# Fitting a minibinder to an NTF2-like protein

A tryptophan offers its broad aromatic ring at one patch on an NTF2-like protein from Helotiales. That patch, which also includes a phenylalanine, acidic residues and accessible backbone, was the site for a 74-residue helical minibinder.

Target: MTTYDIQNYLLDRANIHDTVTKMSMYLDMSRIEALKKEVFHTKVLVDYTSMFSGEPKLVNGEEQVDSWAKQISKMDSWQHVTTGILIELPQPGAGVDVPETATVLANCTVNLSRKGAKGDSDTRNGGRYHIELTRTNQAGNPWRISKLKADLVWAAGNWDVYSAMD

Starting binder: SEDEEKYAAAKKFFKENLKLFRKELRELRKSSKNGGKLSLTQRGFFNLFIREAFKKEGLDPKFVPEFAKELMNE

Structure prediction before any mutation:
Amino acid sequence: MTTYDIQNYLLDRANIHDTVTKMSMYLDMSRIEALKKEVFHTKVLVDYTSMFSGEPKLVNGEEQVDSWAKQISKMDSWQHVTTGILIELPQPGAGVDVPETATVLANCTVNLSRKGAKGDSDTRNGGRYHIELTRTNQAGNPWRISKLKADLVWAAGNWDVYSAMD
Amino acid sequence: SEDEEKYAAAKKFFKENLKLFRKELRELRKSSKNGGKLSLTQRGFFNLFIREAFKKEGLDPKFVPEFAKELMNE
């Protein structure tokens, strides 16, 4: 008989919250090795089609981090603010299986600047991340992001700030 | 259903304004450095162009990526 006890449920919530928070925080602080080891699964389905159209891509987690780090470093400044983190797990109880995956919705707003842009030097956008995490065998916090979908809600400022990433 | 009605309204508006959207796509392709293929940033700009048109009409922007992709793949 499988039991999802309250202590494991609460620990899972704390660990998932940390993994999601680390995604933005470690990127913004340029803690790239920690981002590789602690945040992303070895395979990640990445879906930015709401911003750029095209298709979702299944990528290697370390390659995704390297790509992010390379692209973001082309900016003069950047900051992701992640709030409203909604963690979706089954409620604990007897007969409830220990979850191997979790879903998270989170609001995210990003500000970026680049003085080399054609026009104003800043751009901003906001929306929701739809995140899936998978429990791994790693010691400590075992939760890793295995799906990341951006759901763009708004954008403002000069989109040409992004053109350095082309 | 509500989603079906939203999609139908979005699709109708998109089809009624194809000339406008194709003109913008053509201009982006002229400025492309990749032999007429849009860069990531240019795809973003095209998406936003359509989103702004949808916003002015009170249409749900969730369908914009699909419509933008259709035109870019023509």

Every structure, gain, loss and neutral effect here is a computational estimate, not a measurement.

The binder's second helix supplied most of the starting interface, reaching target residues including F52, L152, W159 and D166. Its third helix met the target between T49 and E55. Each design was made from the running best, initially the starting binder, and all mutations were in the binder.

## The second helix

Introducing L40F sharply decreased the binder's predicted affinity. L40, at the start of the second helix, had rested against target F52, but the variant could not be placed reliably. An aromatic ring may have been too bulky there, and leucine stayed.

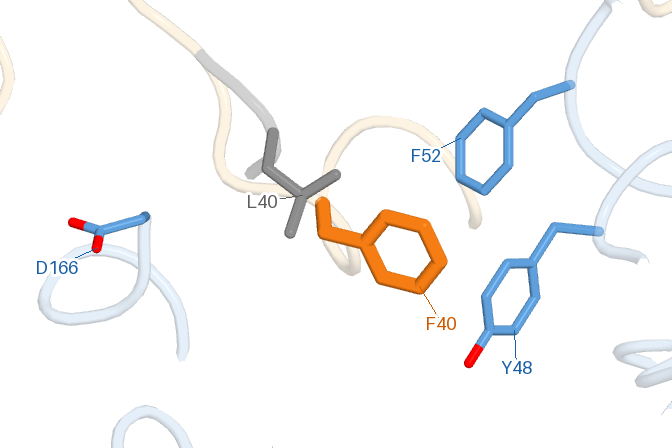
L40F, with the old side chain gray, the new one orange and target Y48, F52 and D166 blue. The close-ups each come from a single predicted structure, whose polar contacts are dashed; the text counts only contacts that most of the models share.

If K11R and T41S were made together, the prediction went, binding would be severely compromised. K11, in the first helix, had no stable target contact, whereas T41 nestled against target Y162 and S163 and hydrogen-bonded to W159, Y162 and D166. No convincing complex emerged, and the pair was dropped. Losing threonine's methyl group was the likelier cause, though this design did not isolate it.

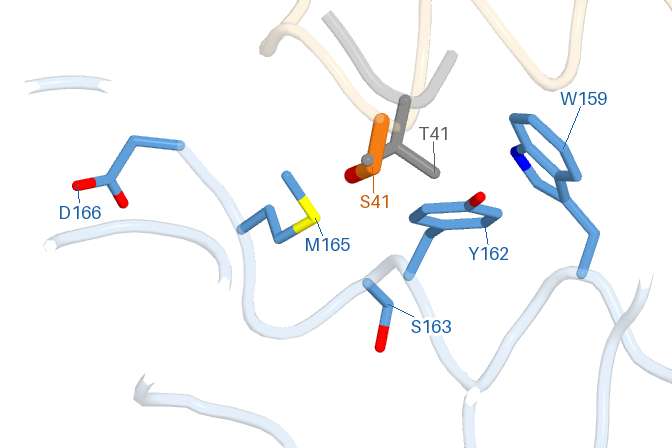
T41S beside target W159, Y162, S163 and D166.

For the A53H variant, the modelled strength of binding grew, making it the running best. Neither alanine nor histidine at this second-helix position touched the target consistently, and binder R51 lost its hydrogen bond to the backbone of target V153. The contacts did not explain the gain.

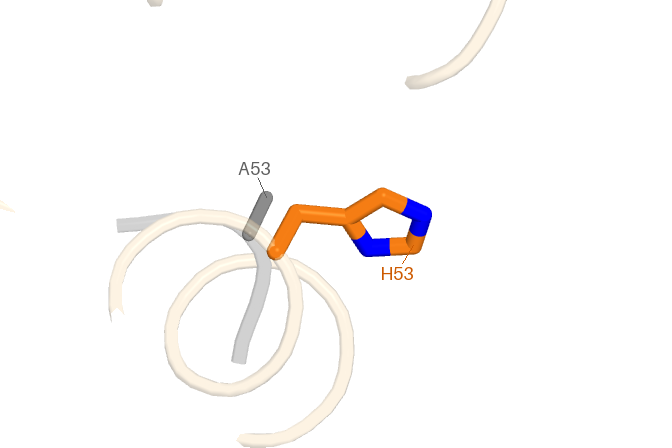
A53H, with no target residue near enough to draw.

The R43L variant's affinity was estimated to be far below that of the running best. Binder R43 had lain against target F52 and hydrogen-bonded to its backbone. Leucine's side chain can pack but cannot donate a hydrogen bond, which may be why the variant found no clear position. Arginine stayed.

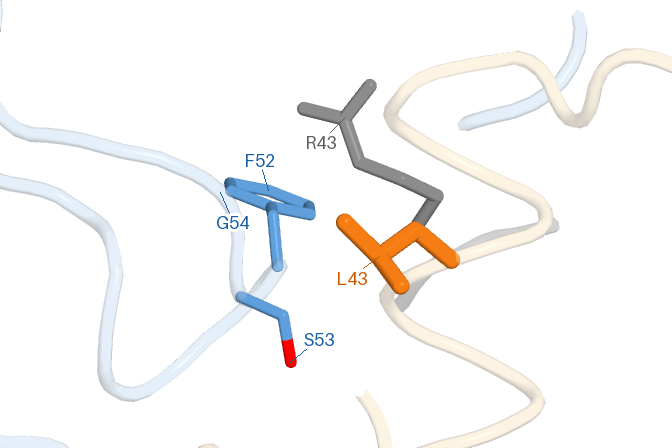
R43L overlaid on the earlier design's pose, near target F52, S53 and G54.

## The target's loops and strands

Introducing K69T into the third helix decreased predicted affinity, so it was not kept. Lysine had formed a salt bridge with E55 in a target loop; the shorter, uncharged threonine instead hydrogen-bonded to the backbone of neighbouring G54. That bond apparently did not compensate for losing touch with E55.

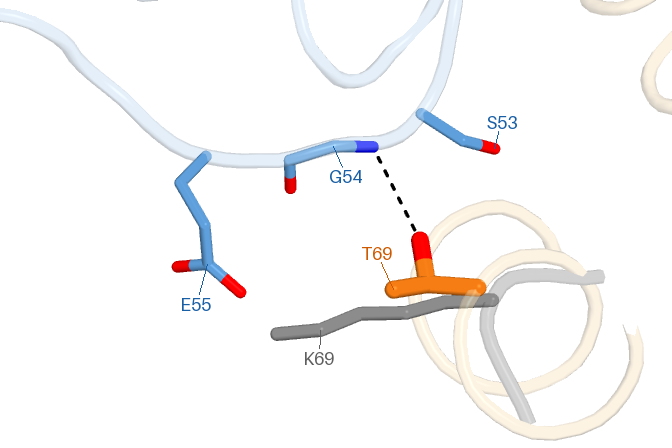
K69T beside target S53, G54 and E55.

Had R51K and K69A been adopted, predicted binding would have suffered greatly. R51, in the second helix, had pressed against L152 in a target strand and hydrogen-bonded to its backbone. Lysine keeps the charge but lacks arginine's flat, branched tip, while alanine at 69 cannot pair with target E55. Either mutation could explain why no dependable arrangement was found.

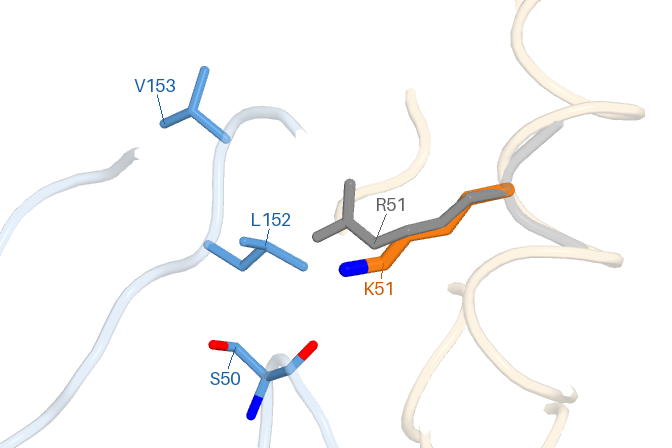
R51K overlaid on the earlier design's pose, near target S50, L152 and V153.

## Around target W159, M51 and F52

For the design with T41F and K69Y, computed binding strength shrank drastically. Phenylalanine put a large ring where threonine's hydroxyl had bonded near target Y162 and D166, and tyrosine removed the charge facing target E55. The discarded variant had no well-defined placement, and the two effects could not be separated.

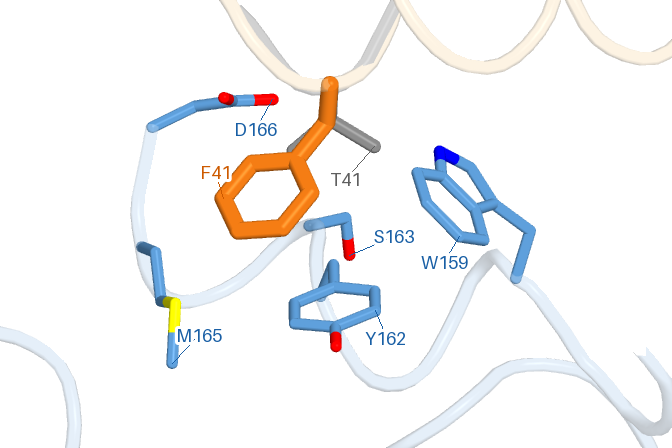
T41F overlaid on the earlier design's pose, among target W159, Y162, S163 and D166.

With F45Y and N47R, affinity was estimated to be much lower than that of the running best. In the second helix, F45 had only grazed target W159, while N47 had touched target M51 and hydrogen-bonded to S53. A long, charged arginine may not have fitted asparagine's space, but without a credible complex, tyrosine could not be ruled out. Neither was retained.

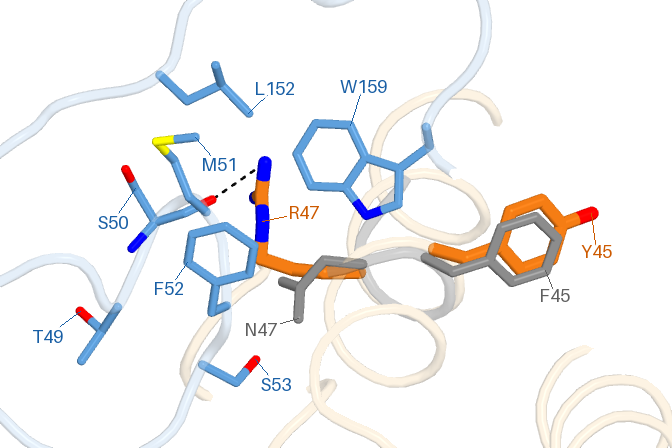
N47R and F45Y, with target residues including M51, S53 and W159.

Introducing P65A greatly decreased expected affinity. This third-helix proline had sat against target T49 and S50, its backbone hydrogen-bonding to S53. Alanine left the binder's position unresolved, suggesting that the ring supplied a close fit or useful rigidity. Proline remained.

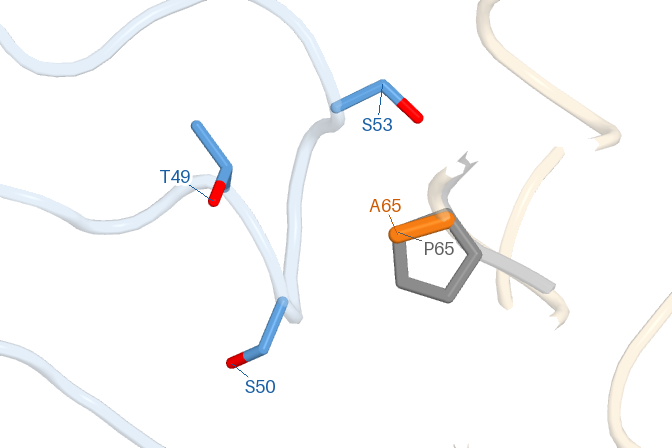
P65A overlaid on the earlier design's pose, near target T49, S50 and S53.

If L40P were made, binding was predicted to be badly compromised. Leucine's contact with target F52 gave way to an uncertain placement, and the mutation was rejected. Proline reaches less far and constrains the backbone, either of which could have spoiled the fit.

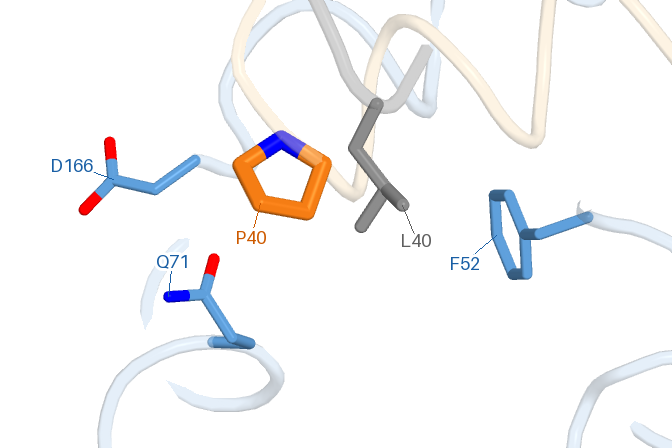
L40P beside target F52, Q71 and D166.

For the design combining L40Y and R51Y, modelled binding strength shrank steeply. Aromatic rings replaced both the leucine against target F52 and the arginine bonded to target L152, and no reliable complex resulted. L40F had already cast doubt on rings at 40, so the share due to R51Y was unclear. Both were set aside.

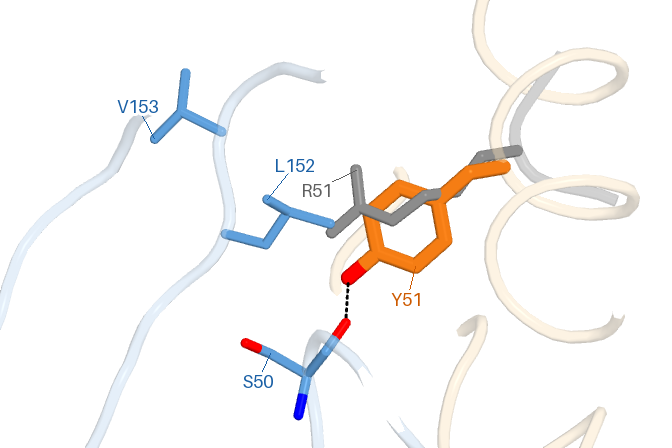
R51Y beside target S50, L152 and V153.

The affinity of the design with L40W and R43E was estimated to be far below that of the running best, which still carried only A53H. Both original residues had leaned on target F52. Extra bulk at 40, a switch from hydrogen-bond donor to acidic acceptor at 43, or both may have left the binder without a settled position.

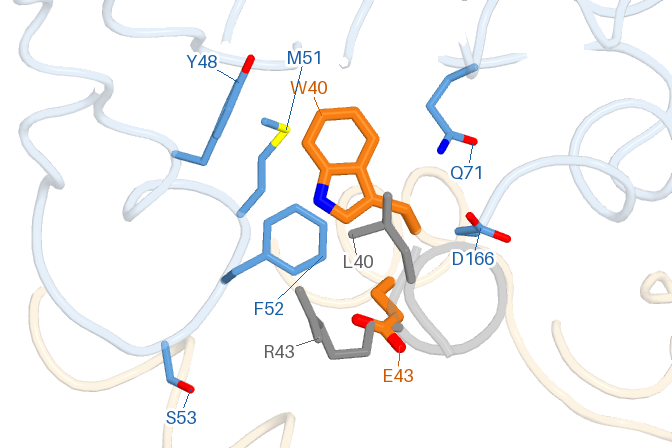
R43E and L40W, with target residues including M51, F52, S53 and D166.

## Polar and nonpolar contacts across the site

Introducing K69H left predicted affinity about unchanged, and lysine stayed. Histidine exchanged the salt bridge to target E55 for a hydrogen bond, while also touching G54 and bonding to its backbone. Set beside K69T, this suggested that engaging E55 mattered more than forming a salt bridge specifically.

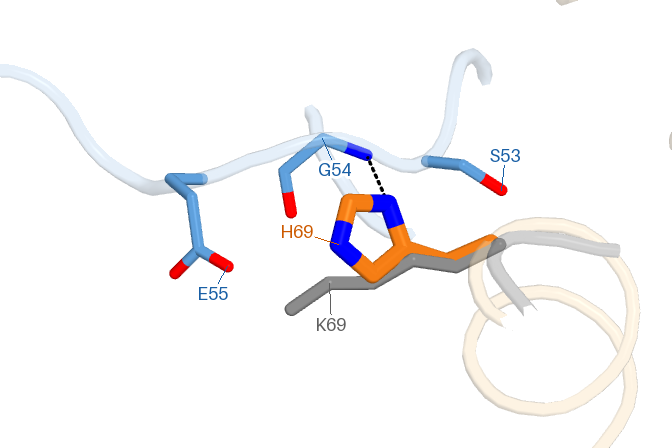
K69H beside target S53, G54 and E55.

If K11R and F45K were made together, binding was expected to improve, and this design became the running best. Where F45 had merely brushed target W159, K45 lay against it, and binder R51 regained its bond to the backbone of target V153. Lysine can suit tryptophan because its hydrocarbon stem covers the ring and its charge attracts the ring's electrons. R11 still made no lasting target contact, but neither mutation was tested alone, so neither could take the credit.

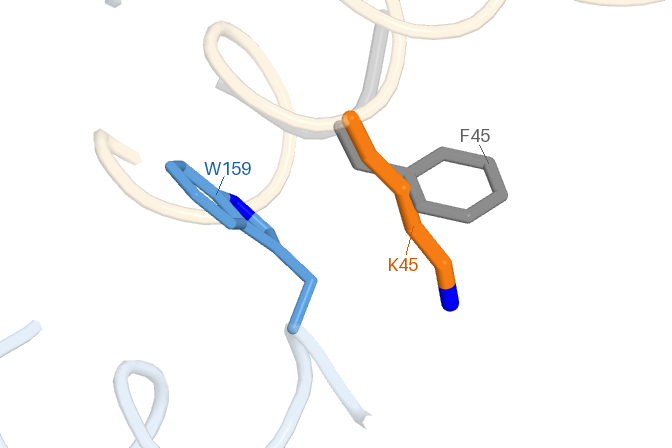
F45K beside target W159.

For the R51I variant, predicted binding strength shrank dramatically, so arginine was kept. Isoleucine only skimmed target L152 and V153, and its side chain could not hydrogen-bond to their backbone. Elsewhere, binder T41 lost target Y162 and binder N47 lost target M51, although N47 gained bonds to the target backbone at T49 and S50, and binder R43 reached target S53. Losing the hold on the strand may have shifted the whole helix.

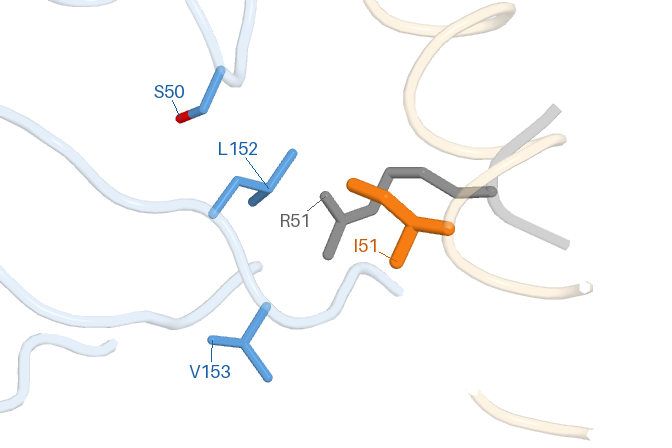
R51I beside target S50, L152 and V153.

With L40I and N47V, affinity was estimated to be close to that of the running best, which stayed in place. I40 still touched target F52 but lacked the backbone hydrogen bond that L40 by then made to target D166. V47 gave up the hydrogen bond to target S53 and fitted against M51, F52 and S53, while the backbone of binder K69 gained a bond to that serine. These gains and losses may have balanced.

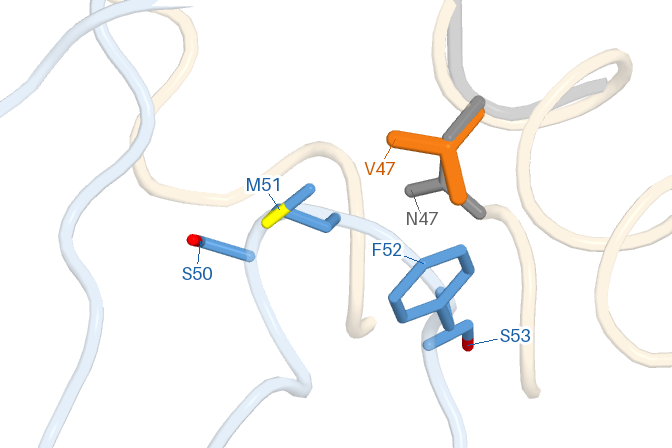
N47V beside target S50, M51, F52 and S53.

## The whole interface

The best design overall carried K11R, F45K and A53H, and was predicted to bind far better than the starting binder.

Final binder: SEDEEKYAAARKFFKENLKLFRKELRELRKSSKNGGKLSLTQRGKFNLFIREHFKKEGLDPKFVPEFAKELMNE

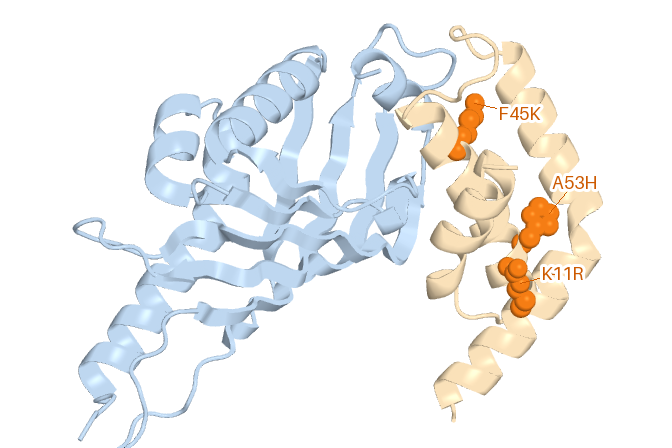
The final complex, with the target pale blue, the binder pale orange and the K11R, F45K and A53H side chains as orange spheres.

The predictions favored a medium-sized aliphatic residue at binder position 40 against target F52, arginines at 43 and 51 bonding to the target backbone, and proline at 65 against target T49 and S50. Position 69 did best with a side chain that engaged target E55, whether lysine or histidine.

Paired mutations gave less direct support for threonine at 41 beside target Y162 and D166, lysine at 45 against target W159, and a compact residue at 47 near target M51. Binder S39 and L48 made contacts but were never varied, and H53 helped without an evident contact.

The predictions argued against aromatic rings or proline at 40, nonpolar replacements for the arginines at 43 and 51, alanine at 65, and a side chain at 69 that lets go of target E55.